Scientist: The starting design is an 85-residue minibinder against a HicB-like antitoxin domain-containing protein from Gammaproteobacteria.

The target sequence is MFYPILIQQEGDSAYGVIVPDLPGCHSAGDTFNEAVENAAEAIDFHMETMAEEGIEIPAASDLGELTGNPNYANGVWVMVQVDVVRYLGTAQRINISLPNRLITQIDRFVDTHKAYKDRSKFLADAAMKILHHV

The binder starts as MKEKYIFSLSGKNIKPYLRVYDSAEELLENSKKYLRELGLEDAIPELEKALKEILEGKARYAEIEVEDEDGNDVILLLQVVNRNQ

Predicted complex (target, then binder):
Amino acid sequence: MFYPILIQQEGDSAYGVIVPDLPGCHSAGDTFNEAVENAAEAIDFHMETMAEEGIEIPAASDLGELTGNPNYANGVWVMVQVDVVRYLGTAQRINISLPNRLITQIDRFVDTHKAYKDRSKFLADAAMKILHHV
Amino acid sequence: MKEKYIFSLSGKNIKPYLRVYDSAEELLENSKKYLRELGLEDAIPELEKALKEILEGKARYAEIEVEDEDGNDVILLLQVVNRNQ
Repeated sequence: MFYPILIQQEGDSAYGVIVPDLPGCHSAGDTFNEAVENAAEAIDFHMETMAEEGIEIPAASDLGELTGNPNYANGVWVMVQVDVVRYLGTAQRINISLPNRLITQIDRFVDTHKAYKDRSKFLADAAMKILHHV
Repeated sequence: MKEKYIFSLSGKNIKPYLRVYDSAEELLENSKKYLRELGLEDAIPELEKALKEILEGKARYAEIEVEDEDGNDVILLLQVVNRNQ
């Protein structure tokens, strides 16, 4: 998932970073490069903290909608790519019961779709889609 | 105008990695080194192709999807942005 960040500098000051989707996530740097690299670390830390507290990680905003907002008129947009599955914790084995024919349909699907390597990937992706109200 | 070249890499089992470079040559050299350290050298030809397309003005970013040795998805992102100074 791609999170837009806005890099801003007032005059010759340090670079500030706005992360619109994570309002409590703040970052800065003495150079443009430091500001962006620090922002990537700050986002990772912020998302780990949210996950530990049981707070749902927000979906990323569309960059086109953000660029239309006058509060974000100045600066350079950078995309930070995050695999949000990283923050769901370590895998645990669970016992579940599903209709046998549904299991067969899932297995056929994952065997024919390279994006889905196994049952667990299929189920995790389906759960994420439902939890985010797609 | 000065361009910045951004390489990032993320995956389920990989800490998010992002580096900003002042040139495409610097990006390519450092990113190839990092990919080899991760055992992802099979991604290097796609990285080189994507960077060439960016330098030719065909794109401002490129997403590259590869698999690690365990079959987990690893996503690389190339970006070029203008730092206006």

How does it sit?

Colleague: It lays its strands against the target's strands and a neighbouring helix. Binder Ile6, Gln79 and Val81 meet the target strand around Val78 and Met79, while binder Glu63 and Leu77 cover target Phe2. Binder Leu18 and Val20 follow the target helix from Phe32 to Ala40. These structures are computed, and every effect on binding is a judgement from a model's rating of the interface, not a measurement.

Scientist: With that design as the incumbent, what does alanine in place of the binder's Glu63 do?

Colleague: It is predicted to be very harmful. Glu63, on the third strand, rests against target Phe2, and with alanine the binder cannot be placed reliably. A methyl group may be too short to cover that ring.

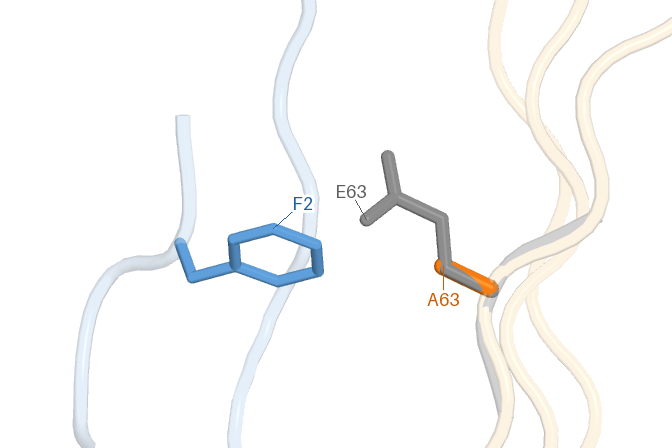
Alanine in place of Glu63, overlaid on the incumbent's pose near target Phe2, with the old side chain gray, the new one orange and target residues blue. The close-ups each come from a single predicted structure, whose polar contacts are dashed; the discussion ignores those that don't recur across predictions.

Scientist: What about aspartate in place of Ser8, isoleucine in place of Lys15, asparagine in place of Gln79 and lysine in place of Arg83?

Colleague: That variant scores far below the incumbent. It sits differently, with binder Asp8 and Asn79 hydrogen bonding to target His26, and Asn79 also to the backbone of target Gly24. Gone are Lys15's salt bridge to target Glu41, Gln79's hold on target Met79 and Arg83's contacts with target Tyr15 and Phe32. No single substitution can be blamed.

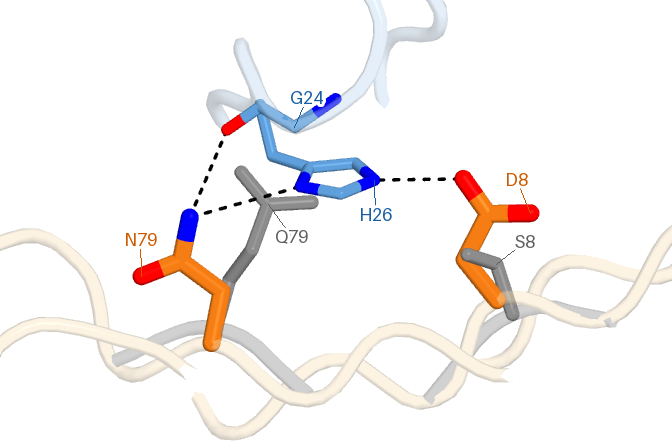
Asparagine in place of Gln79 and aspartate in place of Ser8 near target Gly24 and His26, with the old binder overlaid on the new pose.

Scientist: And glutamate in place of Gln79, alone?

Colleague: It scores far lower, with no dependable binding arrangement. Gln79, on the fourth strand, lies against target Met79 and hydrogen bonds to its backbone. Glutamate has a similar shape but lacks the amide donor, and its charge may be costly to bury.

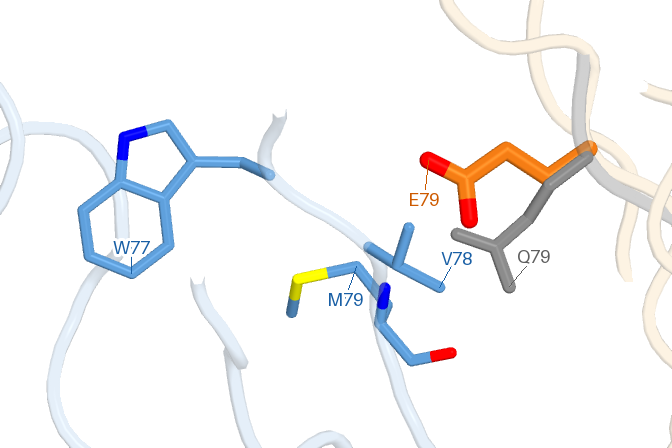
Glutamate in place of Gln79, overlaid on the incumbent's pose beside target Trp77, Val78 and Met79.

Scientist: How does proline in place of Ser10 fare?

Colleague: The prediction is that it does great harm. Ser10 hydrogen bonds to target Gln81 from the first strand, whereas the variant has no clear position. Proline lacks both the hydroxyl and a backbone NH, and could distort the strand.

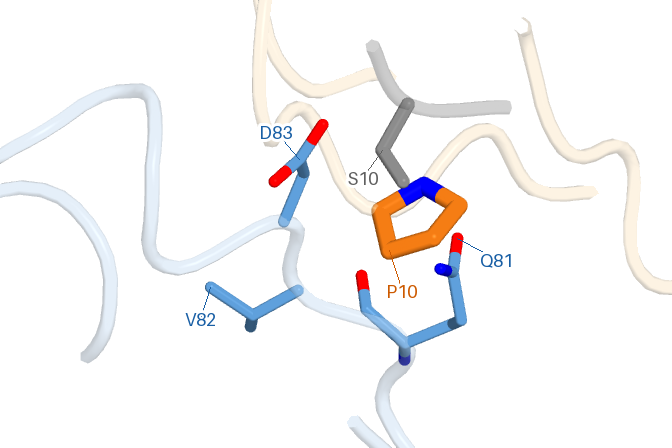
Proline in place of Ser10, overlaid on the incumbent's pose by target Gln81, Val82 and Asp83.

Scientist: Suppose we have leucine in place of Glu63, valine in place of Ile75, tyrosine in place of Leu77 and leucine in place of Val81?

Colleague: Together they score far below the incumbent. The original residues cover target Phe2, Gln81, Phe32, Val76 and Val78, and no trustworthy complex emerges after the change. Reshaping so much of the sheet may spoil its fit.

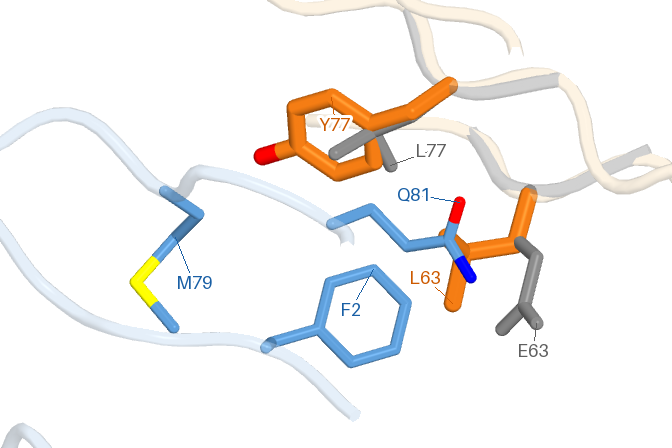
Tyrosine in place of Leu77 and leucine in place of Glu63, overlaid on the incumbent's pose near target Phe2, Met79 and Gln81.

Scientist: What does glycine in place of Pro16 do?

Colleague: It is predicted to be harmless, but no improvement, so the incumbent stays. The loop proline leans on target Asp44 and Arg86, while glycine only grazes Arg86. Binder Lys15 loses its salt bridge, but binder Met1 reaches target Phe32 and binder Ser8 takes over Ser10's hydrogen bond to target Gln81, perhaps compensating.

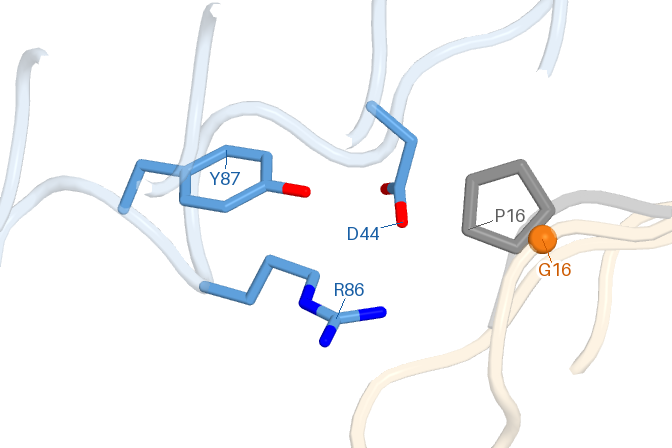
Glycine in place of Pro16, with target Asp44, Arg86 and Tyr87.

Scientist: And tyrosine in place of Arg19?

Colleague: That scores far below the incumbent. Arg19, on the second strand, only brushes target Glu37, yet the variant's placement becomes uncertain. The contacts do not explain so large an effect.

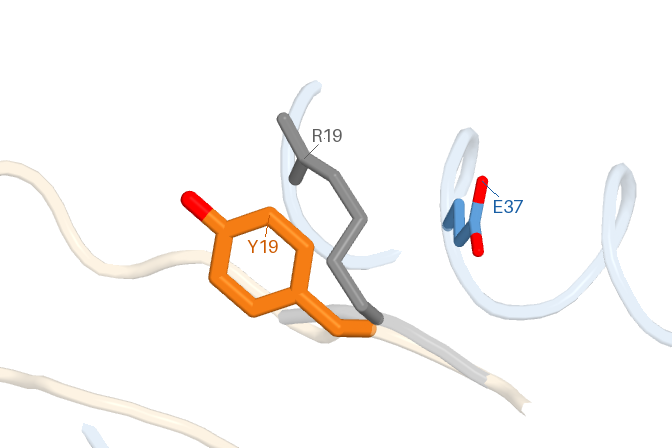
Tyrosine in place of Arg19, overlaid on the incumbent's pose near target Glu37.

Scientist: What about tyrosine in place of Leu77 by itself?

Colleague: Even alone, it is predicted to be very harmful. Leucine fits against target Phe2, and the bulkier ring may crowd that spot, since no reliable complex appears. This could suffice to explain the earlier combination containing it, though it does not clear the other substitutions there.

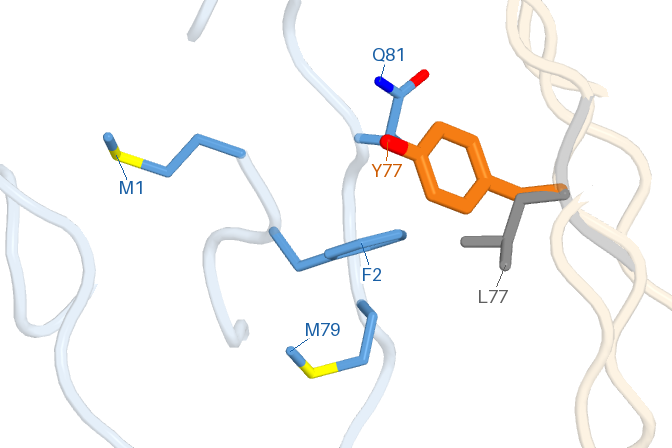
Tyrosine in place of Leu77, overlaid on the incumbent's pose among target Met1, Phe2, Met79 and Gln81.

Scientist: Consider glutamate in place of Asp22, histidine in place of Leu77, leucine in place of Gln79 and aspartate in place of Asn82.

Colleague: The variant scores far lower and cannot be positioned with confidence. Binder Asp22 and Asn82 only skim the target, so I suspect the loss of Leu77 against target Phe2 and Gln79 against target Met79, but the effects are not separated.

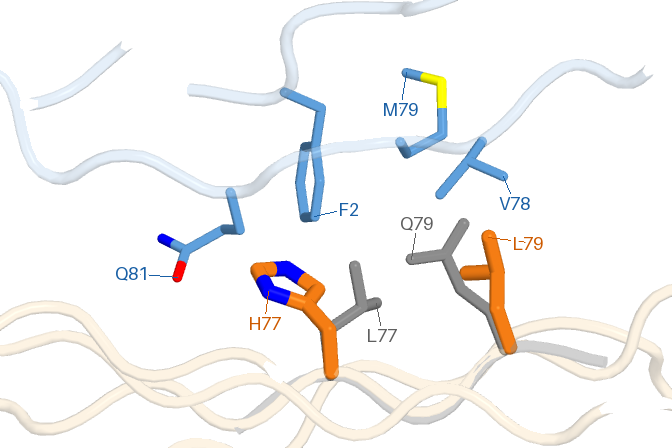
Histidine in place of Leu77 and leucine in place of Gln79, overlaid on the incumbent's pose near target Phe2 and Met79.

Scientist: How about phenylalanine in place of Ser10?

Colleague: It is predicted to be severely harmful. The hydroxyl that bonds to target Gln81 is gone, and the binder finds no convincing seat. As with proline, lost hydrogen bonding or an awkward shape could be responsible.

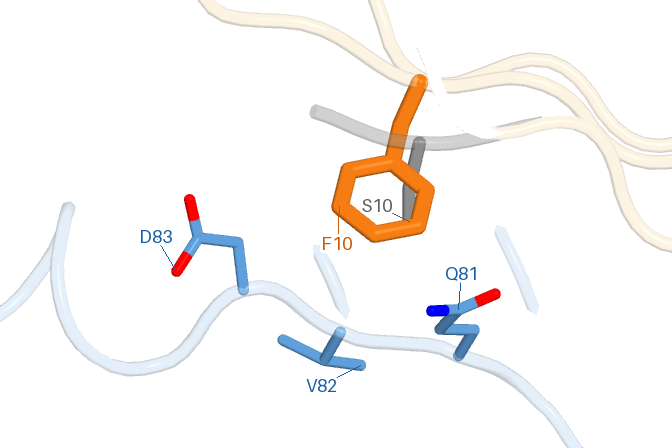
Phenylalanine in place of Ser10, with target Gln81, Val82 and Asp83.

Scientist: And histidine in place of Gln79?

Colleague: This falls far below the incumbent, with the binding arrangement unresolved. Histidine can donate a hydrogen bond, but its rigid ring probably cannot reach the backbone of target Met79 as glutamine does.

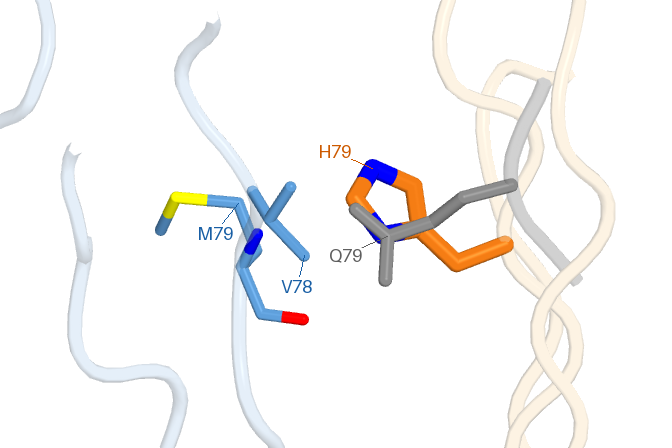
Histidine in place of Gln79, with target Val78 and Met79.

Scientist: What happens with histidine in place of both Ser10 and Pro16, phenylalanine in place of Arg83 and isoleucine in place of Gln85?

Colleague: The set is predicted to be harmful. His10 touches target Gln81 without serine's hydrogen bond, and Phe83 meets target Tyr15 and Phe32 without arginine's bond to Tyr15. His16 gains a hydrogen bond to target Asp44, Ile85 makes no lasting contact, and binder Glu63 leaves target Phe2. The losses may outweigh the gains.

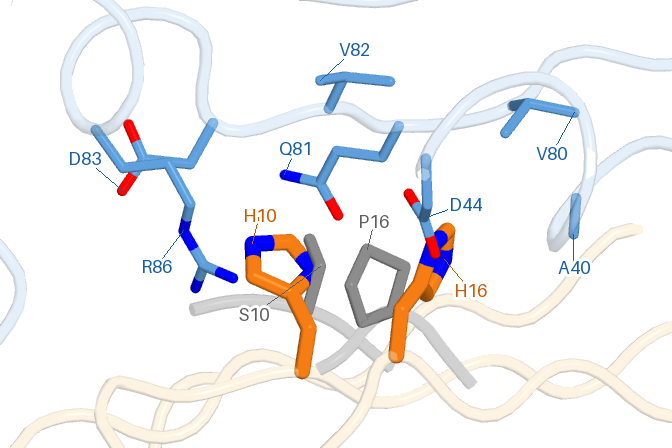
Histidine in place of Pro16 and Ser10, near target Asp44, Gln81 and Arg86.

Scientist: What about leucine in place of both Lys4 and Pro16, lysine in place of Arg19 and aspartate in place of Gly71?

Colleague: This variant scores above the incumbent and replaces it. Where proline meets the target's charged Asp44 and Arg86, Leu16 reaches its Ala40, Ile43 and Val80, a nonpolar patch suited to leucine. Leu4 stays on target Phe32 but gives up lysine's hydrogen bond to target Asn33. Lys19 and Asp71 settle against the target's oppositely charged Glu37 and Lys117, respectively. Burying Leu16 is a plausible reason, but the credit belongs to the group.

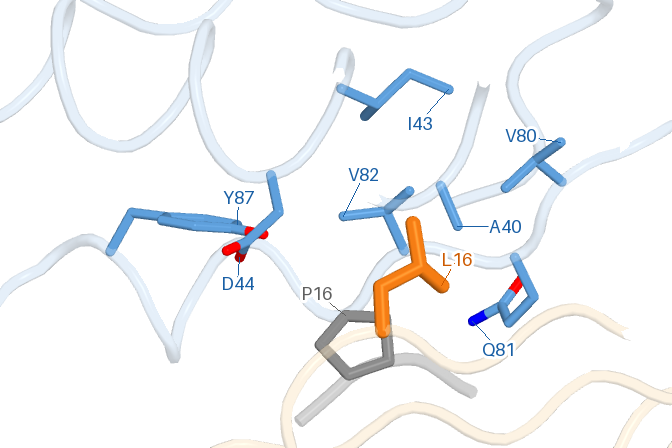
Leucine in place of Pro16, with target Ala40, Ile43, Asp44 and Val80.

Scientist: On that new incumbent, what does arginine in place of Lys15 do?

Colleague: It scores about level and is not kept. The loop lysine rests on target Asp44. Arginine makes a salt bridge there but also approaches the target's positive Arg86, so attraction and repulsion may cancel.

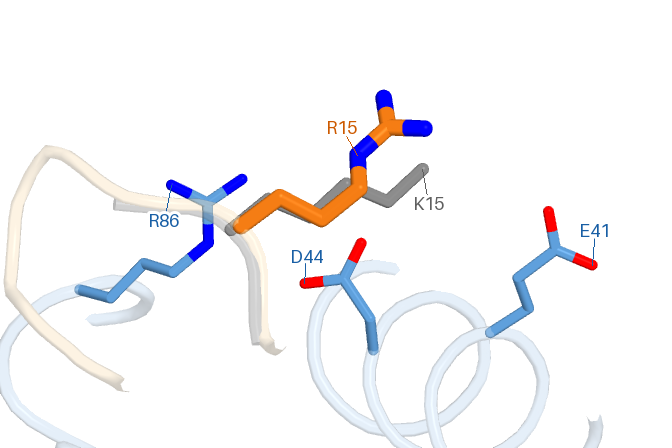
Arginine in place of Lys15, with target Glu41, Asp44 and Arg86.

Scientist: And alanine in place of Tyr17?

Colleague: Harmless, by prediction, and the incumbent stands. This second-strand tyrosine has no persistent target contact, and alanine just brushes target Ala40, so the ring seems to add little to the interface.

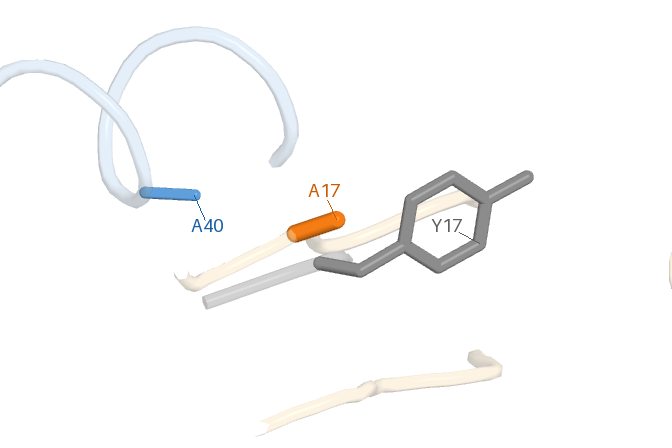
Alanine in place of Tyr17, with target Ala40.

Scientist: How does valine in place of Leu4 fare?

Colleague: It is predicted to be helpful and is carried forward. Both side chains lie on target Phe32, but binder Val20 now meets target Glu37, binder Val81 meets target Val78, and binder Arg83 hydrogen bonds to target Asn33, while Lys19 loses its contact. Valine is compact and favors strands, so it may let the sheet settle better.

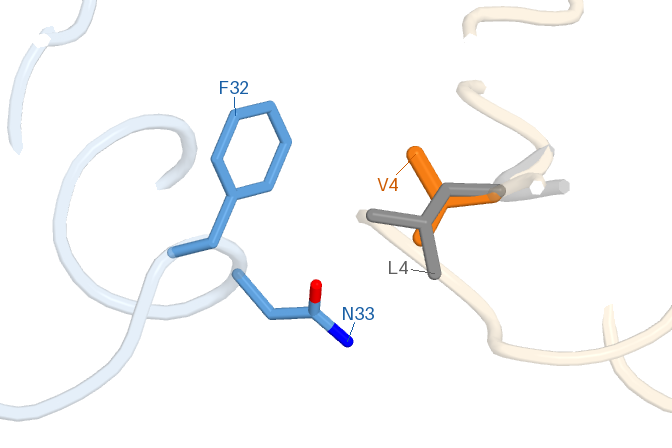
Valine in place of Leu4, with target Phe32 and Asn33.

Scientist: What about serine in place of Ile75?

Colleague: That scores above the incumbent and takes over. Isoleucine, on the fourth strand, presses against target Gln81, which serine hardly reaches, and binder Arg83 loses its bond to target Asn33. The contacts do not account for the gain.

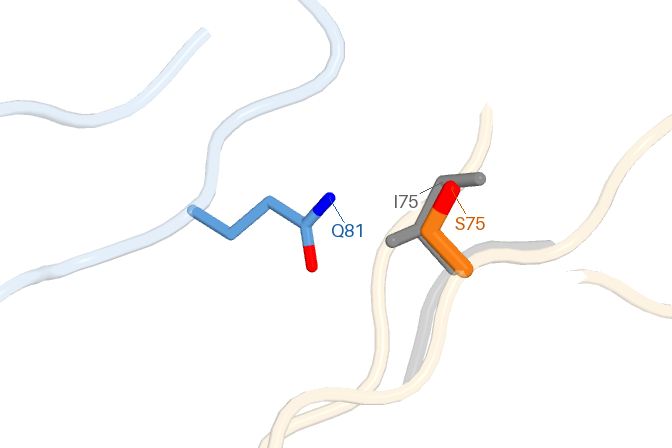
Serine in place of Ile75, with target Gln81.

Scientist: And leucine in place of Val20?

Colleague: It scores below the incumbent and is dropped. Leucine keeps valine's contacts with target Asn33, Val36 and Glu37, including the backbone hydrogen bond, and adds target Phe32. However, binder Lys15 loses a salt bridge to target Asp44, and binder Val81 shifts from target Val78 to Val76. The extra bulk may nudge the sheet out of position.

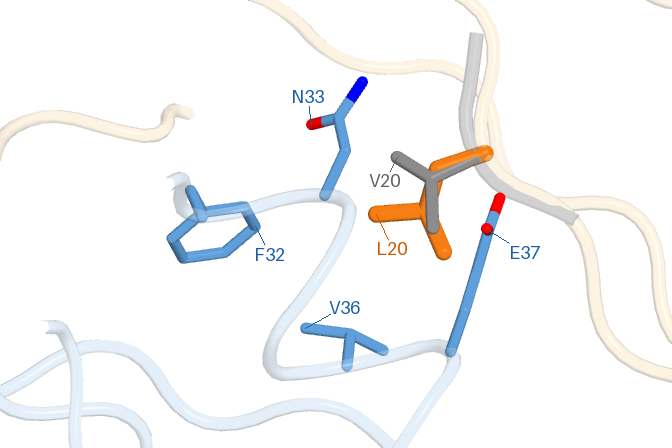
Leucine in place of Val20, with target Phe32, Asn33, Val36 and Glu37.

Scientist: Which design comes out best overall?

Colleague: The one carrying Val4, Leu16, Lys19, Asp71 and Ser75. It scores far above the start, and its interface is predicted with confidence.

Its sequence is MKEVYIFSLSGKNIKLYLKVYDSAEELLENSKKYLRELGLEDAIPELEKALKEILEGKARYAEIEVEDEDDNDVSLLLQVVNRNQ

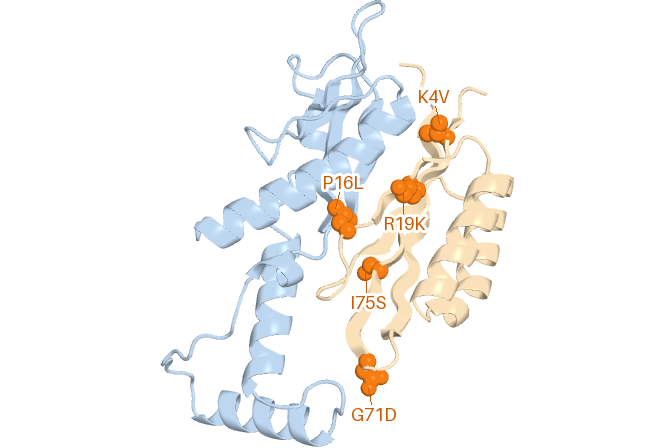
The final complex, with the target pale blue, the binder pale orange and side chains that differ from the start as orange spheres.

Scientist: So what does this target want from a binder?

Colleague: The predictions favor a sheet of modestly sized nonpolar side chains: binder Val4 on target Phe32, binder Ile6 and Val81 on target Val78, and binder Leu18 and Val20 along the target helix. Binder Leu16 extends that surface to target Ala40 and Val80, though its benefit is seen only in combination. They also favor keeping binder Leu77 and Glu63 on target Phe2, glutamine at binder position 79 for the backbone of target Met79, and serine at binder positions 10 and 75. At the rim, a positive side chain at binder position 15 suits target Glu41 and Asp44.

On the binder, they disfavor proline or phenylalanine at 10, tyrosine at 19 or 77, alanine at 63, glutamate or histidine at 79, and leucine at 20. Here a side chain's fit appears to matter more than how much of the target it touches.